Redesigning an antibody Fv against a bacterial single-stranded DNA-binding protein

The starting design was an antibody Fv set against the SSB domain of the single-stranded DNA-binding protein from Mesorhizobium japonicum. Its heavy-chain loops lay across the target's strands, while its light-chain loops helped enclose a neighbouring turn. All structures and binding outcomes here were predicted by a computer model, and none was measured.

Starting design: VH: EVQLVQSGAEVKKPGSSVKVSCKASGGTYDIDVASWVRQAPGQGLEWMGAILIHYGMKNYAQKFQGRVTITADESTSTAYMELSSLRSEDTAVYYCAREILYKNYGIYWGQGTLVTVSS VL: NFMLTQPHSVSESPGKTVTISCTRSSGEKIGSYVQWYQQRPGSAPTTVIYEASKRASGVPDRFSGSIDSSSNSASLTISGLKTEDEADYYCQSFDGKLNEGVFGGGTKLTVL

Target: VNKVILVGNLGADPEIRRLNSGEPVVNIRIATSESWRDKNSGERKEKTEWHNVVIFNEGIAKVAEQYLKKGMKVYVEGQLQTRKWQDQTGADKYTTEVVLQRFRGEL

Computed backbone of the complex, before any changes:
């Protein structure tokens, strides 16, 4: 099973591009945070993880452009995909993305 | 700069198939869309289809649906177009165009591949 | 189902300005995702303009692109026309309903 569920906040307004194939590509970044109290020190600790989400559906892309803003809390559901590519220097780069299946925003 | 190299010219008989390749120099790129465009002698450009190489998503022009298959080998940065059930009106130069949107932004064209269909 | 209509040919003298139109024939508005390609005889196309108005790398600033919403058209403008600009020019856009690219019929530019 390959399923990812994220509930978190948008790190920026969505980025929207249309490729030469005609496909819209929407990129969003979602921050998920956990916090706890350190038992030894009593200090509050926090850990934030950033997630890349990609959207290809034109209907969802339009909704994302019109309604999503930085800081909004969102629910996303999708599949995890890692792609390998090389930059101009020939160095290997890896990008892990959640390919969106379902979306719901909270205002 | 990104350079695209296509496979060589081919002469085919009616009813056969042809497979043309398009390799990008410099390896694998961020966001890479391969489009296939053909040009019959003395005619304009005709869009055939495209593939988002990293995602495997494909779109074909309705005219070619059922006869065209577009594939890619992500590890070699190579796109392929196969056209089946060839007819004389498929005689054309077949171009690949690649859209690469990160660090090497641009839309680049291959040199073209002449496919001649004759009996 | 829509077409992109270009004039079959245009001509103009060196040093002058020429504009090549690309008009969408149906329903939806022509958007900002319009490309312009140059093709010299016997050669592969090269990209001149992408996203309606952005010049491809290495393209002189005398080439410009624009959109006219009232006429539902895109335009390629070449100022300071040079003999080396003599070529065929194609516009391309996208049909969102069929998910396919659409080329204009091409315009032969002659520099007299």
């Amino acid at each position: 099973v390959n399923k990812v569920i994220l509930v978190g906040n948008l790190g920026a307004d969505p980025e929207i591009r249309r490729l030469n194939s005609g496909e819209p590509v929407v990129n969003i970044r979602i921050a998920t945070s956990e916090s706890w109290r350190d038992k030894n020190s009593g200090e509050r600790k926090e850990k934030t993880e950033w997630h890349n989400v990609v959207i290809f559906n034109e209907g969802i892309a339009k909704v994302a452009e019109q309604y999503l803003k930085k800081g909004m809390k969102v629910y996303v559901e999708g599949q995890l995909q890692t792609r390998k590519w090389q930059d101009q220097t020939g160095a290997d780069k890896y990008t892990t993305e959640v390919v969106l299946q379902r979306f719901r925003g909270e205002l | 700069e990104v350079q695209l190299v296509q496979s060589g010219a081919e002469v085919k008989k009616p009813g056969s198939s042809v497979k043309v390749s398009c390799k990008a120099s410099g390896g694998t790129y961020d966001i890479d869309v391969a489009s296939w465009v053909r040009q019959a002698p003395g005619q304009g450009l005709e869009w055939m289809g495209a593939i988002l190489i990293h995602y495997g998503m494909k779109n074909y022009a309705q005219k070619f649906q059922g006869r065209v298959t577009i594939t890619a080998d992500e590890s070699t940065s190579t796109a392929y177009m196969e056209l089946s059930s060839l007819r004389s009106e498929d005689t054309a130069v077949y171009y690949c165009a690649r859209e690469i949107l990160y660090k090497n932004y641009g839309i680049y064209w291959g040199q073209g591949t002449l496919v001649t269909v004759s009996s | 189902n829509f077409m992109l209509t270009q004039p079959h040919s245009v001509s103009e003298s060196p040093g002058k300005t020429v504009t090549i139109s690309c008009t969408r024939s149906s329903g939806e508005k022509i958007g900002s995702y319009v490309q312009w390609y140059q093709q010299r005889p016997g050669s592969a196309p090269t990209t001149v303009i992408y996203e309606a108005s952005k010049r491809a790398s290495g393209v002189p600033d005398r080439f410009s692109g624009s959109i006219d919403s009232s006429s539902n058209s895109a335009s390629l403008t070449i100022s300071g026309l040079k003999t080396e600009d003599e070529a065929d020019y194609y516009c391309q856009s996208f049909d969102g309903k069929l998910n396919e690219g659409v080329f204009g019929g091409g315009t032969k530019l002659t520099v007299l």

Numbering runs sequentially along each chain. Heavy-chain CDR-H1 met target R83, W85 and Q86. In CDR-H2, heavy-chain Y55 rested against target F56 and Q81 and hydrogen-bonded to target R83 and E97. The target's turn, roughly R18 to E23, touched both chains, with its N20 held by heavy-chain E99 and light-chain Q92.

The first mutant, heavy-chain H54N with light-chain Y33W, left predicted affinity about level. The asparagine kept the histidine's backbone hydrogen bond to target Q81 and its contact with target R83. In CDR-L1, the larger tryptophan reached target R17 as well as R18, but some heavy-chain packing on target S21 disappeared. The start remained the working design.

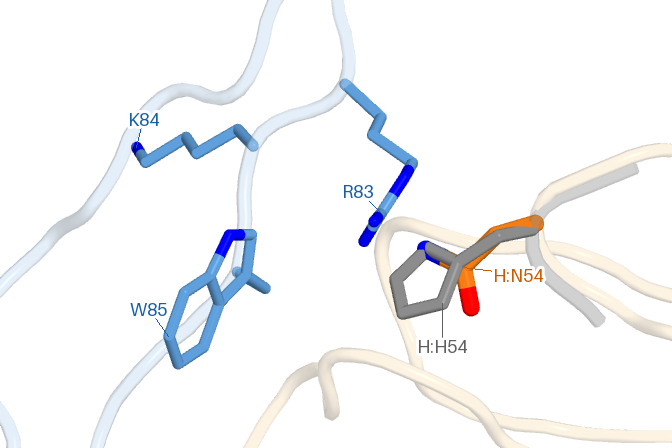
Heavy-chain H54N is shown with the old side chain in gray, the new one in orange, and target R83, K84 and W85 in blue. These views use one predicted model apiece and draw its polar contacts as dashes; only those that persist from model to model count as bonds in the text.

Heavy-chain G27S/H54E with light-chain Q92T was a poorer predicted binder. The original residues had, respectively, grazed target Q86, met target Q81 and R83, and hydrogen-bonded to target N20. The mutant could not be placed reliably, so its contacts offered no explanation.

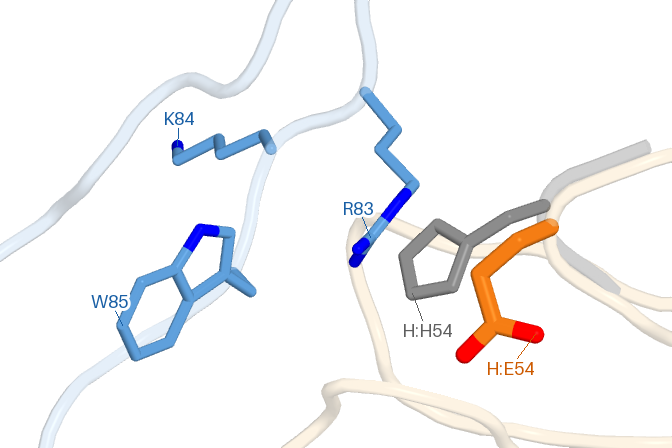
Heavy-chain H54E is shown beside target R83, K84 and W85.

With heavy-chain Y102L and light-chain G101A, the modelled interaction got stronger. In CDR-H3, the tyrosine had leaned on target W85, whereas the leucine met target Q88. In CDR-L3, alanine brushed target N20 and S21, where glycine had made no lasting contact. Heavy-chain M57 and K58 also picked up target R102. The gain may have reflected a better fit across several loops, though neither change was tested alone. Both entered the working design.

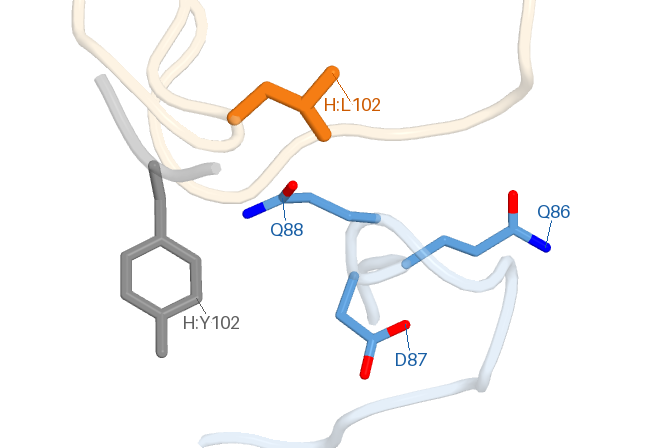
Heavy-chain Y102L appears near target Q86, D87 and Q88, with the old binder laid onto the new pose.

Light-chain E100Q probably lowered predicted affinity and was left out. The glutamate, in CDR-L3, had shared a backbone-to-backbone hydrogen bond with target S21, while the glutamine had no consistent contact. Removing the charge may have altered how the loop sat, despite new contacts elsewhere.

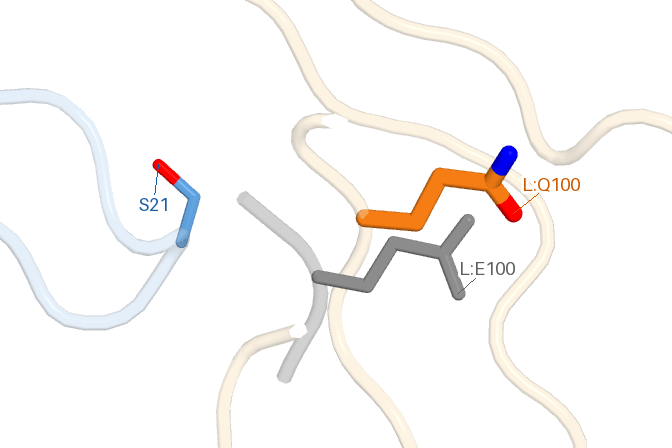
Light-chain E100Q is shown with target S21.

Heavy-chain H54N/K58P/Y105S was far inferior by the score. Heavy-chain K58 had bonded through its backbone to target R102, and heavy-chain Y105 had both packed against and hydrogen-bonded to target R17. Proline restricts the backbone and lacks an amide hydrogen, so it may have disturbed CDR-H2, but with no dependable pose the cause stayed open.

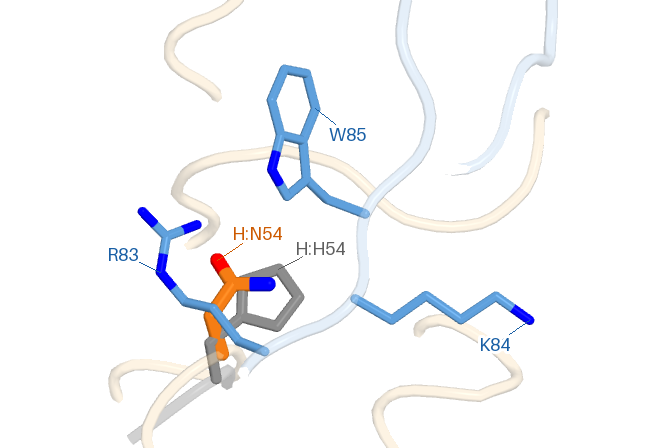
Heavy-chain H54N is drawn near target R83, K84 and W85.

Light-chain Y33W/F94Y/G96S made little difference to predicted binding. Tryptophan spread from target R18 onto R17 and L19, adding hydrogen bonds to the target backbone. The new tyrosine traded phenylalanine's contact with target S21 for packing and a hydrogen bond at target R18, and serine only skimmed the target. Meanwhile heavy-chain Y55 lost some packing and heavy-chain E99 lost a salt bridge to target R17. Gains and losses may have cancelled, and the working design stood.

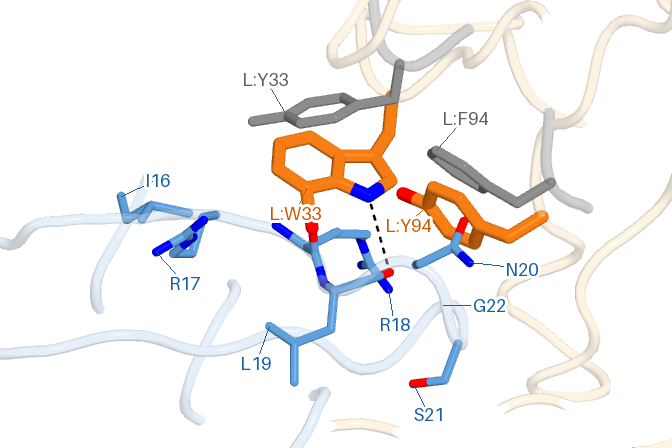
Light-chain Y33W/F94Y is shown along target I16 to G22.

Predicted affinity fell with heavy-chain L102G. Leucine's contact with target Q88 vanished, and glycine found no steady partner. Heavy-chain L52 also lost its hold on target L19. A side chain here plausibly both supplied packing and limited the flexibility of CDR-H3, and the leucine stayed.

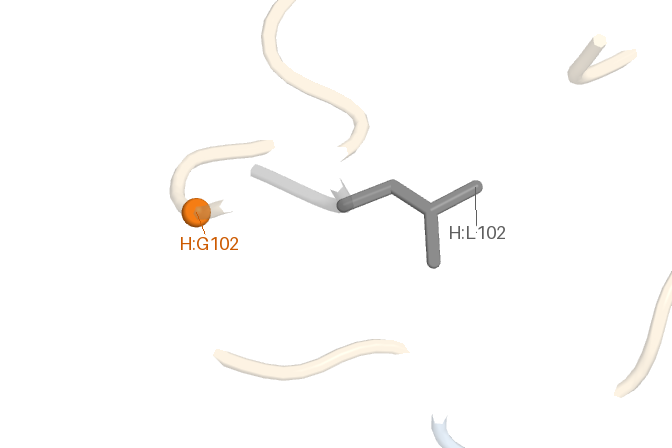
Heavy-chain L102G is shown with the old binder laid onto the new pose and no target residue near enough to draw.

Heavy-chain K103N with light-chain N99H scored on a par with the working design, and neither was kept. The new asparagine lay against target Q88 just as lysine had. The histidine hydrogen-bonded to target E23, where its predecessor had only packed, but that extra polar contact came with no evident net benefit.

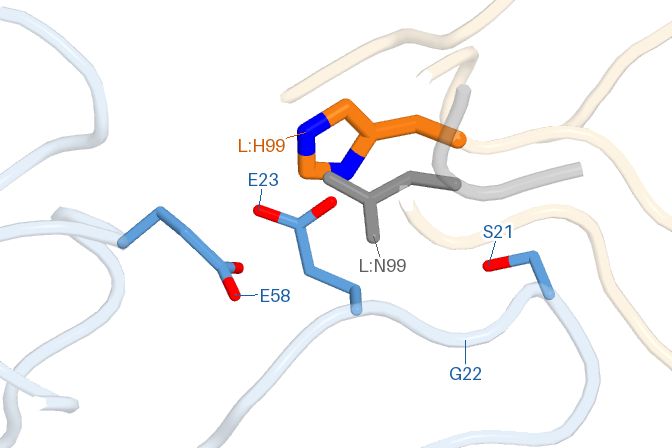
Light-chain N99H appears with target S21, G22, E23 and E58.

The modelled interaction got weaker with heavy-chain Y105Q and light-chain Q92S. The new glutamine scarcely reached target R17, which tyrosine had engaged, and the short serine lost the packing and hydrogen bond at target N20. The pose shifted too. Losing either anchor could have been responsible, and both changes were dropped.

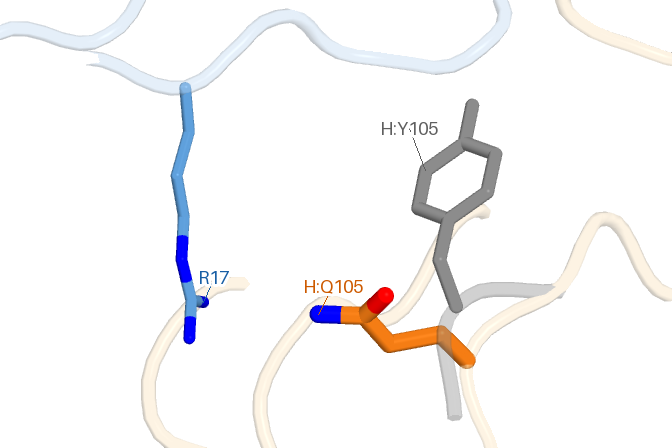
Heavy-chain Y105Q is shown with target R17, the old binder laid onto the new pose.

Light-chain N99Y gave a better predicted binder and became the working design. Asparagine had touched target E23; tyrosine covered target G22 as well and hydrogen-bonded to target E58, in a helix. Its ring and distant hydroxyl seemed suited to spanning turn and helix, a reach the shorter histidine had not shown. The salt bridge from heavy-chain E99 to target R17 was lost, suggesting that it was dispensable.

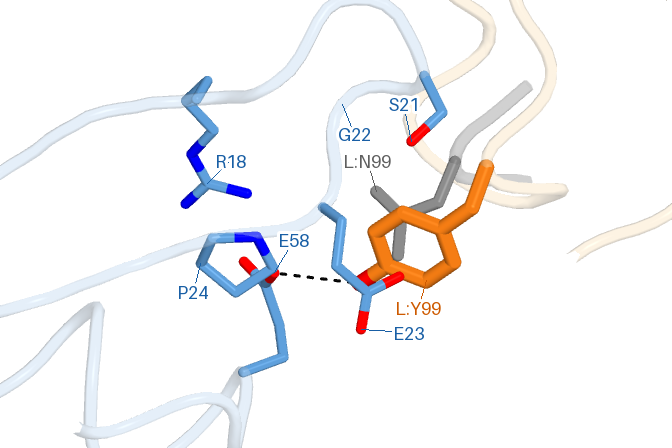
Light-chain N99Y is shown among target R18, S21, G22, E23, P24 and E58.

Predicted affinity rose with heavy-chain Y29P/L52I/Y105P. At heavy-chain position 29, tyrosine had hardly met the target, whereas proline lay against target W85 and made a backbone hydrogen bond to target R83. Isoleucine kept leucine's hydrophobic contacts with target L19 and F56. Heavy-chain P105 gave up target R17, but nearby heavy-chain L101 settled onto target L19 and V25, and heavy-chain E99 gained a hydrogen bond to target N20. The prolines may have shaped their loops favourably enough to offset the lost salt bridge between heavy-chain D30 and target R83. The changes were carried forward together, their separate contributions unknown.

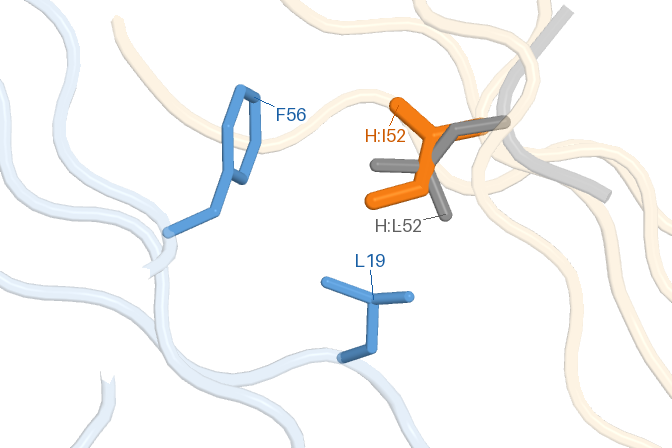
Heavy-chain L52I is drawn with target L19 and F56.

Light-chain F94G was expected to hurt binding and was not adopted. The phenylalanine ring had covered target R18, S21 and G22. Glycine offered a backbone hydrogen bond to target N20 instead, apparently too little to replace broad aromatic packing over the turn.

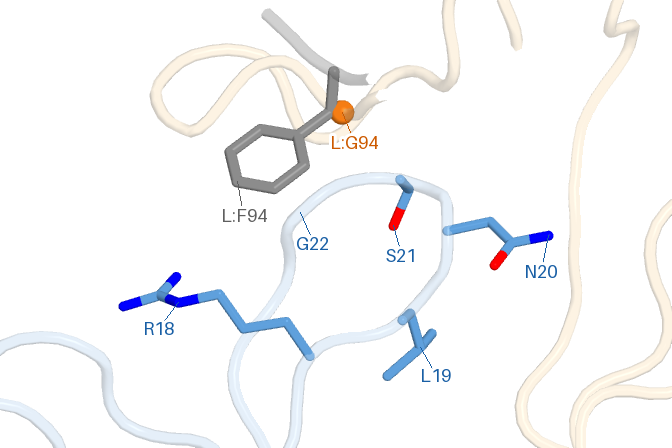
Light-chain F94G is shown beside target R18 to G22.

Heavy-chain E99Y was inferior by the score. Glutamate had hydrogen-bonded to both the backbone and side chain of target N20, while tyrosine merely rested against it. Heavy-chain S35 gained a bond to that residue, but heavy-chain V33 and L101 lost target L19. The site seemed to prefer a compact hydrogen-bond acceptor to a bulky ring, and glutamate remained.

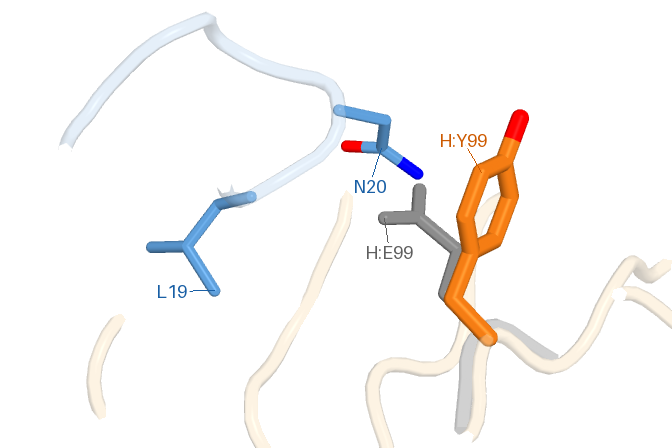
Heavy-chain E99Y appears with target L19 and N20.

Heavy-chain H54E, on its own, weakened the modelled interaction and was set aside. Like histidine, glutamate bonded through its backbone to target Q81 and lay against target R83, but it formed no salt bridge with that arginine. The local contacts thus did not explain the decline. It may have arisen farther away, where heavy-chain P29 lost target R83 and W85, and heavy-chain K58 lost target R102.

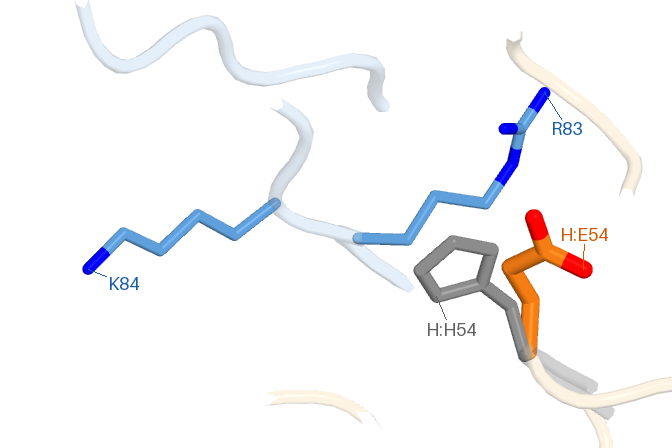
Heavy-chain H54E is shown next to target R83 and K84.

Heavy-chain H54N with light-chain Y33W/F94Y made a far poorer predicted binder. The asparagine was left only faintly touching target Q81 and R83. Tryptophan extended to target I16, and the new tyrosine met target L19 and N20 in place of S21 and G22. Heavy-chain P29 again lost its contacts, and heavy-chain I52 came off target F56. Each change had appeared earlier in a roughly neutral mutant, so the combination or the altered background probably mattered. None was retained.

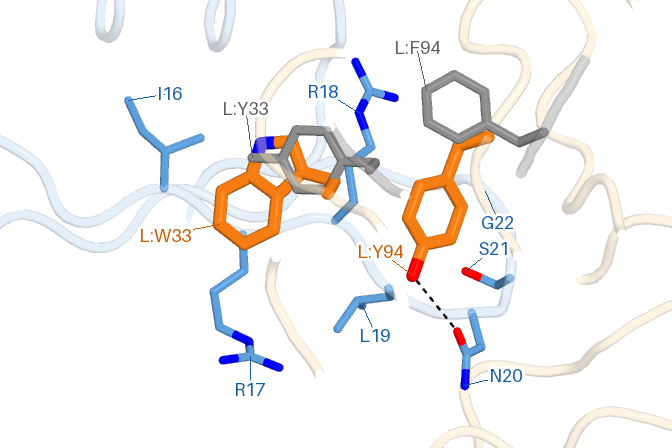
Light-chain Y33W/F94Y is drawn against target I16 to G22.

With heavy-chain M57F/N59R/L102Q, predicted affinity fell sharply. Flexible methionine had spanned target F56, Q101 and R102, of which phenylalanine kept only F56. Arginine made a salt bridge to target E23, which asparagine had scarcely reached. Glutamine exchanged leucine's packing on target R17 and N27 for a backbone hydrogen bond to that arginine. Heavy-chain P29 and K58 also lost contacts. The new polar bonds apparently could not cover these losses, though no single change could be blamed.

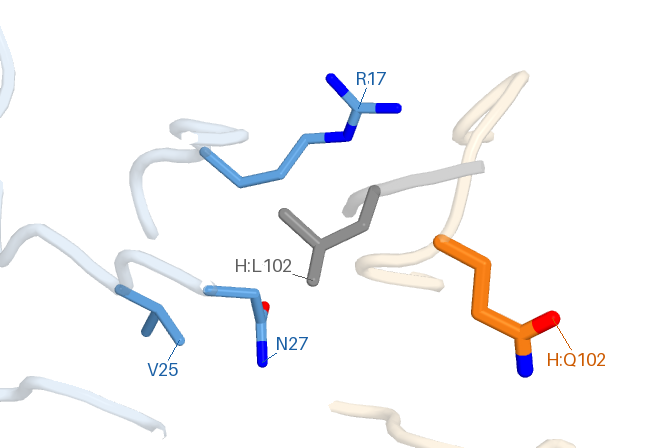
Heavy-chain L102Q is shown with target R17, V25 and N27.

The best design overall therefore carried heavy-chain Y29P/L52I/Y102L/Y105P and light-chain N99Y/G101A. It was a far better predicted binder than the start, with moderate confidence in its modelled interface.

Final design: VH: EVQLVQSGAEVKKPGSSVKVSCKASGGTPDIDVASWVRQAPGQGLEWMGAIIIHYGMKNYAQKFQGRVTITADESTSTAYMELSSLRSEDTAVYYCAREILLKNPGIYWGQGTLVTVSS VL: NFMLTQPHSVSESPGKTVTISCTRSSGEKIGSYVQWYQQRPGSAPTTVIYEASKRASGVPDRFSGSIDSSSNSASLTISGLKTEDEADYYCQSFDGKLYEAVFGGGTKLTVL

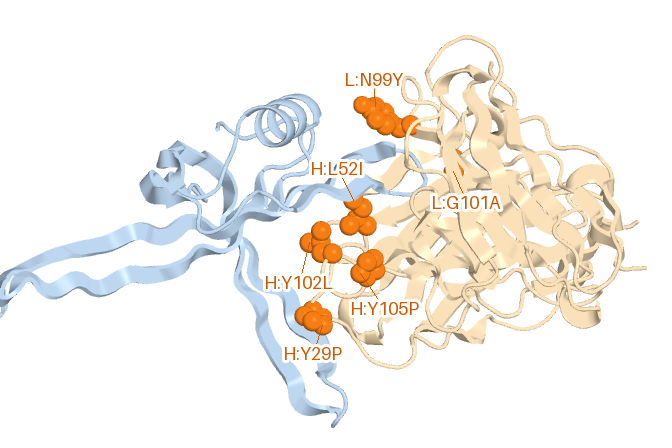
The whole final complex is shown with the target in pale blue, the binder in pale orange, and side chains that differ from the start as orange spheres.

Taken together, the predictions favoured a binder that gripped the target's turn while staying seated on its strands. Target N20 was best served by hydrogen-bonding side chains, notably heavy-chain E99 and light-chain Q92, supported by light-chain Q35 and Y37. Around it, the predictions favoured aromatic cover from light-chain F94 and Y99, the latter reaching target E58. Nonpolar heavy-chain V33, I52, M57 and L101 covered the patch formed by target L19, V25 and F56, with leucine also preferred at heavy-chain position 102. Along target Q81 to W85, the best model used heavy-chain P29, H54 and Y55, although that tyrosine was never varied.

The predictions argued against cutting light-chain F94 or heavy-chain L102 back to glycine, putting a bulky ring at heavy-chain position 99 or glutamate at heavy-chain position 54, and probably against neutralising light-chain E100. They also gave little reason to chase an extra hydrogen bond or salt bridge at the cost of established packing.